Fitting an antibody Fv to a DUF3795 domain-containing protein

The site on this DUF3795 domain-containing protein poses a mixed chemical problem. Its helices display aromatic and aliphatic side chains among many acidic ones, with basic residues close by and a short loop adjoining. A binder has to cover the greasy parts while accommodating charges of both signs.

The target sequence: MSQNQIIAVCGLICSECDIFRASENPQIAQDIAKWFKTEQGKDINIENIRCDGCRGNRNQHWSPNCWILKCCVDNRNLDYCYQCEQFPCDNLAEWADGCRSYQDALERLKKMLK

The starting Fv: VH: EVQLQQSGVELVRAGSSVKMSCKASGYTYISSDMNWVKQRPGQGLEWIGYNNTGSGKAAYNEKFKGKTTLTVDKSSSTAYMQLRSLTSEDSAVYFCAREPPFSKYYILAYWGQGTTLTVSS VL: DIQMTQIPSSLSASLGDRVSISCRASQDIRKHLNWYQQKPDGTIKLLIYFSSKLYSGVPSRFSGSGSGTDYSLTISNLEQEDIATYFCQQYRIDPWTFGGGTKLEIK

This is the structural model for those sequences.
Amino acid sequence: MSQNQIIAVCGLICSECDIFRASENPQIAQDIAKWFKTEQGKDINIENIRCDGCRGNRNQHWSPNCWILKCCVDNRNLDYCYQCEQFPCDNLAEWADGCRSYQDALERLKKMLK
Amino acid sequence: EVQLQQSGVELVRAGSSVKMSCKASGYTYISSDMNWVKQRPGQGLEWIGYNNTGSGKAAYNEKFKGKTTLTVDKSSSTAYMQLRSLTSEDSAVYFCAREPPFSKYYILAYWGQGTTLTVSS
Amino acid sequence: DIQMTQIPSSLSASLGDRVSISCRASQDIRKHLNWYQQKPDGTIKLLIYFSSKLYSGVPSRFSGSGSGTDYSLTISNLEQEDIATYFCQQYRIDPWTFGGGTKLEIK
């Protein structure tokens, strides 16, 4: 069975992320740039609308200063938060609180631990 | 700007099925969750579930499992809700409501005009 | 399911008045609460999210507050266009649930 999912350190599925997909689909990147301009009043350089994932080129990551990425990869040299001895830590639980996709990510990590 | 255009009034017989649509304009290549909400006359709102417009993932309020099927056609930027085994309790206005992309808050920021369903016996 | 109790179910006020609508959750929802306005023609729009944050384009006479189980929507300086039914909605725990609504009339 082919494994097409790319799972971030936090449990989000990169292959389902529009920013990650925008790296290879310019129509997605164009819509994202238009959305930020129209709905948020922000001019985003379309060439920066890309993401190589948490274990890829950090300069090509949408959120290179993400606190989860820094904690998991930079500080602890881990592949996933579930590998941390404090998992699930209070900060990660608070991050997931009130956001369905982030709660799904946390539950995915819990299943991967088992 | 995101605009949601819902299909027209439905008048159907009990026991049949109906499929209504919600077409989005603007930002067609960005995914987000399309929600569906039921409003019976003179009553409040009930959340039915959502369908992610990119992945096609659907999740349902348990009350509406078995009654509803949520689908998305990405090529036409249209979300669909099918209701089956219709009864008079299904007579209501049904709204589609879309969450903004890239938001850490789950909010129903964009609403369709509603589709009125009347089920006759 | 989290029950959302909204009070009052209806109210009548004068132009320029200040009114408040109460919304109580059956358990702590940690400010995961939105307010919606439904106009008489049936159209719905978002007013307030995360208990107190004003959505883009919404007049500043609308404000929200609260935490835990108790929340409120305040409308100051009522205008004719504020004739509507107002709903609170929690998104802390599935299924998402709405309050019963408050029908506001201007006398």

Every structure and every binding outcome here comes from computation, with nothing measured. Binder residues are marked HC or LC for the heavy or light chain and numbered sequentially along each, while unmarked residues belong to the target. Each variant is made from the template, the best design so far, and compared with it.

At the start, the first HC loop lies along the helical stretch from Q27 to E39, and HC F102 packs against D18, I19, I32, W35 and F36. The light chain and HC Y106 meet the segment from D97 to S101.

Is predicted binding weaker or stronger with HC Y50->N/Y106->R/P101->D? Far weaker. In the template, HC Y50 packs on R100, HC P101 rests on W35, and HC Y106 lies against C99 and R100 while hydrogen bonding to this segment. The variant has no reliable pose, so its contacts cannot be read. An arginine near R100 and a carboxylate against W35 are both plausible liabilities, but their effects cannot be separated.

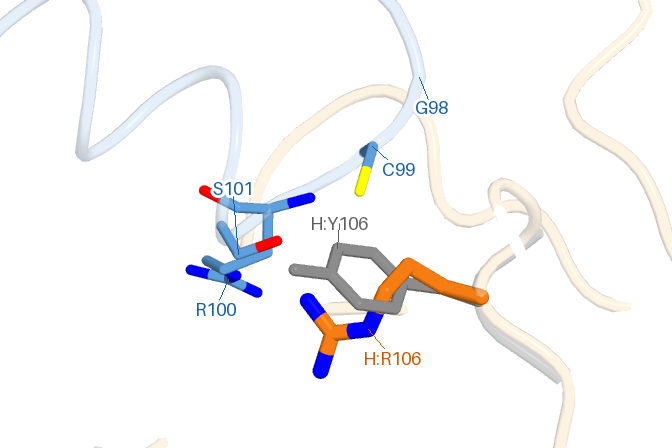
HC Y106->R beside G98, C99, R100 and S101, with the old side chain gray, the new one orange and target residues blue. Each close-up shows one of several predicted models, with close polar atoms joined by dashes; the text goes by what most predictions agree on, which may be fewer bonds.

Does modelled binding go up, go down or stay flat after HC Y27->Q/HC P100->V/LC R30->H? Down. HC Y27 originally covers K34, W35 and E39, HC P100 grazes W35, and LC R30 forms a salt bridge with D97. Again the model settles on no trustworthy pose. Lost packing, lost charge pairing or a loop loosened by removing proline could each contribute.

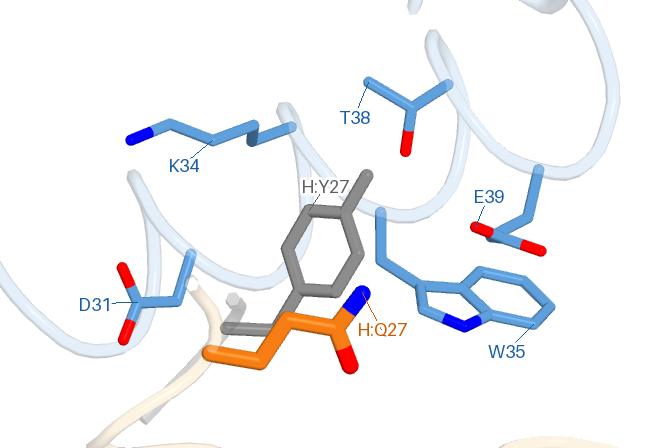
HC Y27->Q with D31, K34, W35, T38 and E39.

Does HC G54->Y reduce the binder's predicted affinity? No, it raises it. The glycine in the second HC loop makes no lasting contact, whereas tyrosine packs on E16 and R21. Charged side chains have hydrocarbon stems that a ring can lie against, and this added surface probably explains the gain. The variant becomes the template.

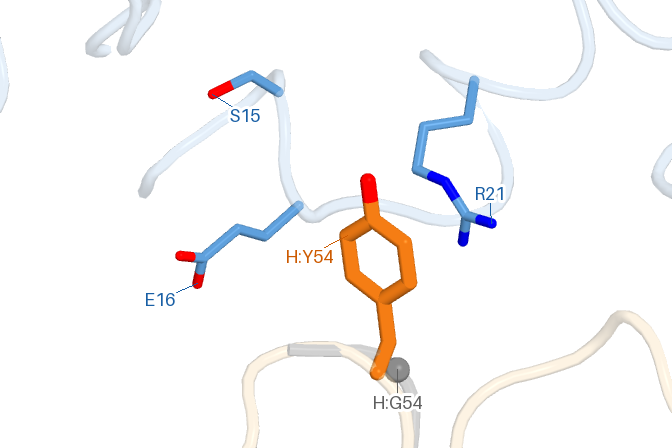
HC G54->Y with S15, E16 and R21.

Would swapping the template for HC Y27->F/T28->I/Y29->L improve predicted binding? No, it is a lateral change. HC F27 keeps the packing on K34, W35 and E39 but gives up the hydrogen bond to E39. HC L29 still touches Q27 and I28, without tyrosine's hydrogen bond to Q27 or its packing on D31. The backbone bonds from HC 28 and HC 29 to D31 survive, suggesting that the two tyrosine hydroxyls matter little. The template stays.

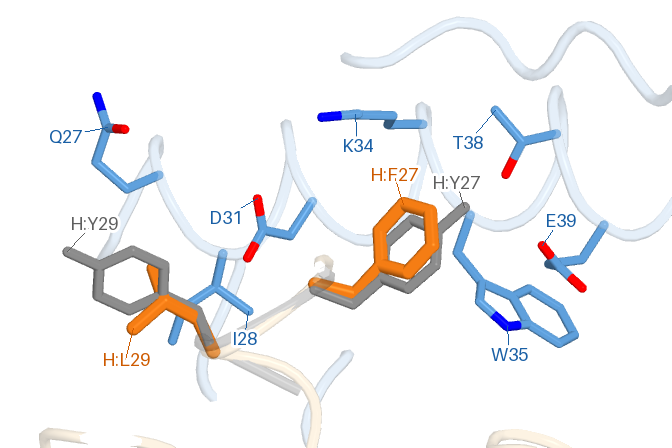
HC Y29->L and HC Y27->F along Q27, I28, D31, K34, W35 and E39.

Does HC Y54->R/LC R92->Q retain, exceed or fall short of the template's computed binding? It falls far short. HC R54 still packs on R21, but loses E16 and brings two positive charges together. LC Q92 abandons the salt bridge to D97. Elsewhere HC F102 comes away from F36, although the first HC loop gains contacts with K34 and D18. Both substitutions look electrostatically unfavorable, and either could carry most of the cost.

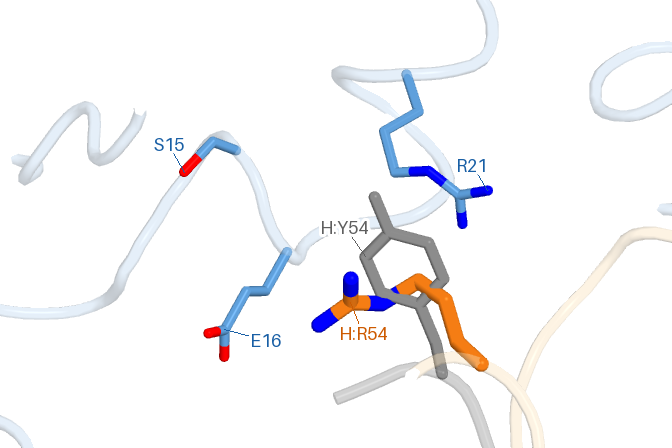
HC Y54->R with S15, E16 and R21.

Should we expect HC K57->V/Y110->V to leave binding intact or change it? Change it, for the worse. HC K57 pairs with D104, and HC Y110 brushes W35 and E39, while neither valine keeps a steady hold on the target. The missing salt bridge is the likelier cause, though the paired substitution does not prove it.

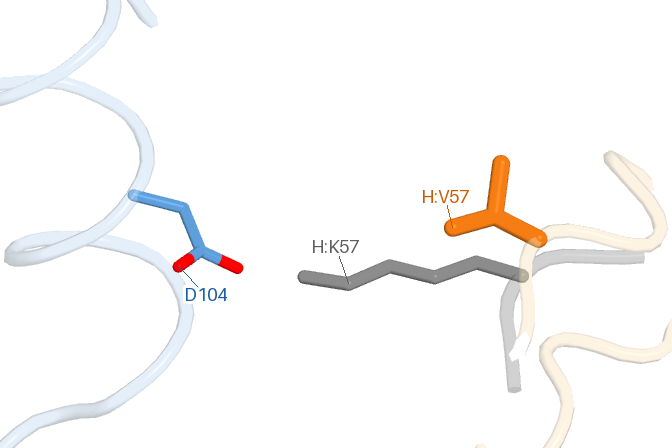
HC K57->V with D104.

Is the binder with HC S31->N predicted to be weaker or stronger? Weaker. Serine hydrogen bonds to D18 through both its side chain and its backbone. Asparagine does the same and also reaches the backbone of E16, while neighboring HC residues gain contacts with K34, T38 and D18. These contacts do not explain the decline. The larger amide may fit less comfortably, and extra hydrogen bonds evidently guarantee nothing.

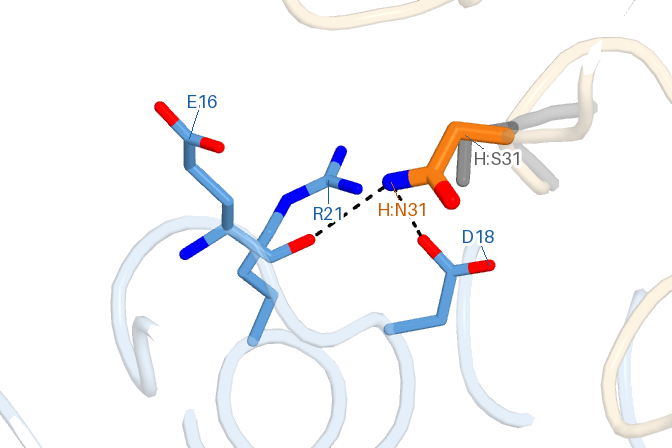
HC S31->N with E16, D18 and R21.

After HC S103->T/Y106->E, is computed binding up, down or flat? Up, by a large margin. HC E106 keeps tyrosine's packing on C99 and R100, trades hydrogen bonds with S101 for one to the R100 backbone, and adds a salt bridge to R100. Nearby, HC K104 now packs on Y102, LC Y91 packs on G98, and LC H32 bonds to the D97 backbone.

Charge complementarity is an attractive reading, consistent with the poor showing of the variant carrying HC R106. Neither serine nor threonine at HC 103 holds the target, but threonine might help shape the loop, so the credit belongs to the pair. Both substitutions enter the template.

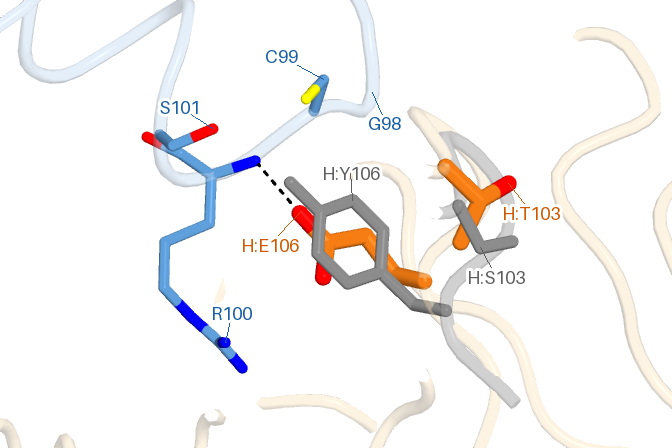
HC Y106->E and HC S103->T with G98, C99, R100 and S101.

Does HC Y27->K/Y29->D/E99->G lower the modelled affinity? No, it leaves it about as is. HC K27 loses the tyrosine's grip on K34, W35 and E39, and HC G99 removes a salt bridge to R100. HC D29 touches I28 and makes backbone bonds to R21 and D31, but sits close to the like charge of D31. HC T28 and HC Y110 lose hydrogen bonds, while the HC E1 backbone gains one to E39. The contacts leave it unclear why so much loss is tolerated. The template is unchanged.

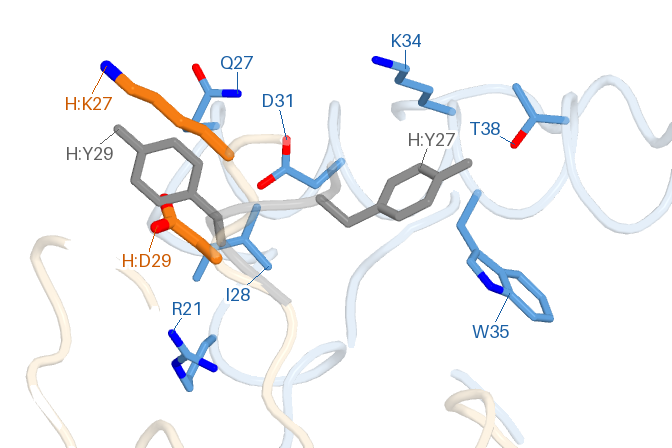
HC Y29->D and HC Y27->K with R21, Q27, I28, D31, K34 and W35.

Would replacing the template with the LC H32->F variant give a better predicted binder? No, it is a sideways move. Phenylalanine packs on D97 and G98 as histidine does, but cannot hydrogen bond to the D97 backbone. A flat ring against this loop seems sufficient. Histidine stays.

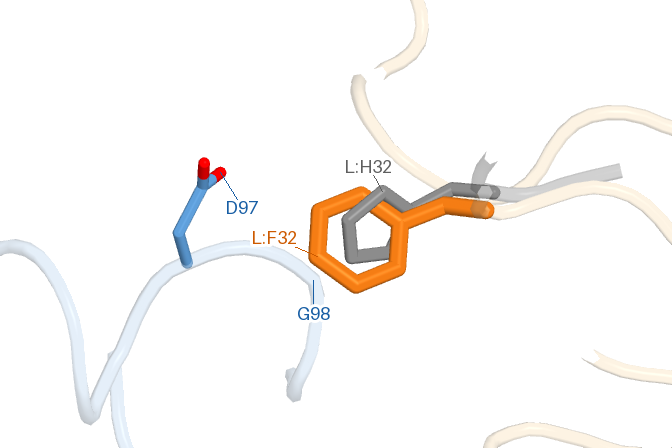
LC H32->F with D97 and G98.

Does HC Y29->S/HC Y50->L/LC R30->N match, exceed or trail the template in predicted binding? It exceeds it. HC S29 gives up Q27 and I28, keeps the backbone bond to D31 and adds a side-chain bond to that aspartate. HC L50 packs on R100 as tyrosine did, and LC N30 holds D97 by a hydrogen bond in place of a salt bridge.

Around them, HC Y27 moves its hydrogen bond from E39 to T38, HC T28 lets go of D31, HC E99 loses its salt bridge to R100, and HC K57 comes near the like-charged R108. Smaller side chains may let the surfaces seat better, but no single substitution can claim the gain. All three are carried forward.

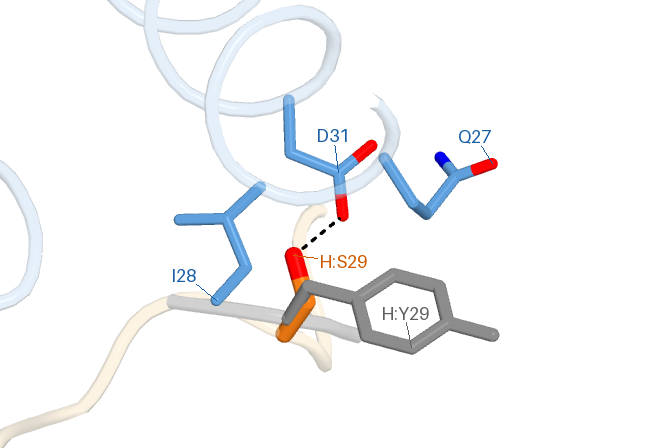
HC Y29->S with Q27, I28 and D31.

Is HC Y54->L expected to leave binding intact or alter it? Leave it intact. Leucine packs on E16 and R21 just as tyrosine does. Considering glycine and arginine too, the position appears to want uncharged bulk, aromatic or not. The template keeps tyrosine.

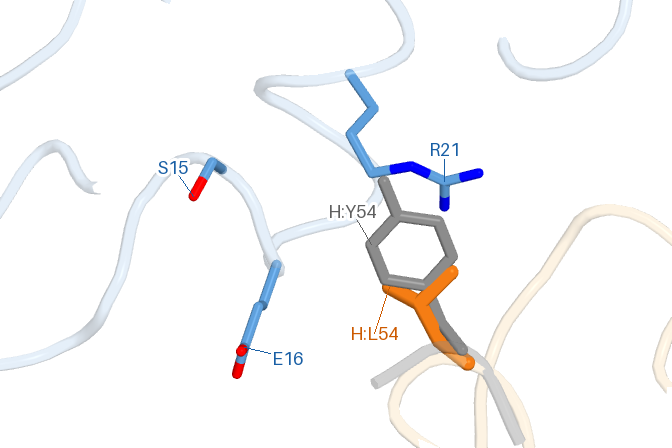
HC Y54->L with S15, E16 and R21.

Weaker or stronger in the model: the binder with HC S55->T? Neither. The extra methyl group turns a glancing touch on E16 into packing, apparently too small an addition to matter. Serine remains.

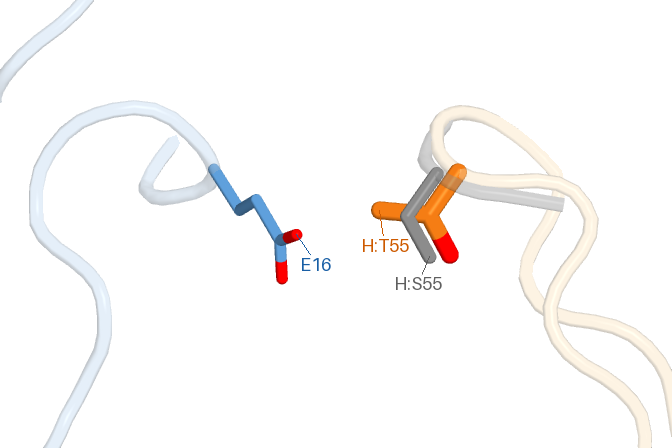
HC S55->T with E16.

Does predicted binding rise, fall or stay flat after HC L50->M? It stays flat. Methionine only skims R100, where leucine packs against it, and HC Y27 loses its packing on T38. The exact fit at HC 50 seems forgiving between these two nonpolar side chains. Leucine is kept.

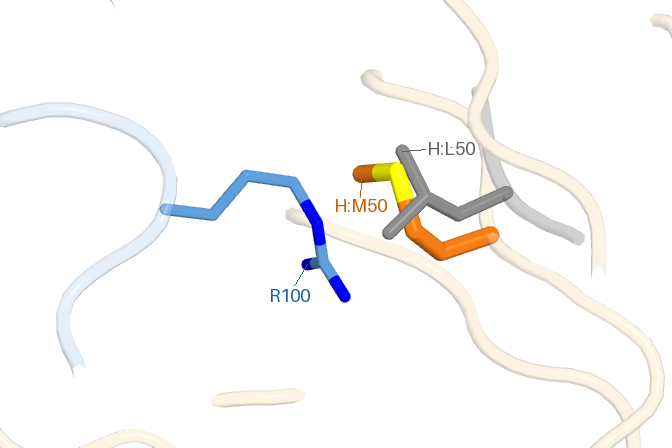
HC L50->M with R100.

The best design overall carries HC Y29->S/Y50->L/G54->Y/S103->T/Y106->E and LC R30->N. Its predicted binding is far better than that of the starting Fv, and its interface is modelled with confidence.

The final sequence: VH: EVQLQQSGVELVRAGSSVKMSCKASGYTSISSDMNWVKQRPGQGLEWIGLNNTYSGKAAYNEKFKGKTTLTVDKSSSTAYMQLRSLTSEDSAVYFCAREPPFTKYEILAYWGQGTTLTVSS VL: DIQMTQIPSSLSASLGDRVSISCRASQDINKHLNWYQQKPDGTIKLLIYFSSKLYSGVPSRFSGSGSGTDYSLTISNLEQEDIATYFCQQYRIDPWTFGGGTKLEIK

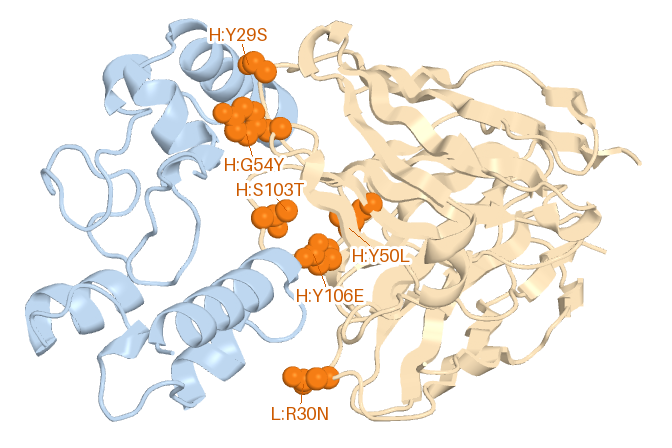
The whole final complex, with the target pale blue, the binder pale orange and side chains that differ from the start shown as orange spheres.

The predictions favor a binder that covers the greasy patch and matches the charges around it. HC I30, HC P101 and HC F102 supply nonpolar cover around W35, although none is tested alone. Small hydroxyl side chains at HC 29 and HC 31 suit D31 and D18, and an uncharged, bulky residue at HC 54 suits E16 and R21.

Around R100, the favored arrangement combines packing from HC W47, HC L50 and LC W96 with acidic residues at LC 94 and HC 106, the latter arriving alongside HC T103. In the final model LC D94 makes the salt bridge, while HC E106 bonds to the backbone. The predictions also favor keeping LC R92 opposite D97, HC K57 opposite D104, and a ring at LC 32.

HC 27 and HC 55 appear more tolerant. What the predictions discourage is asparagine at HC 31 and, judging from combined substitutions, arginine facing R21 or R100 and the removal of the salt bridges from HC K57 and LC R92.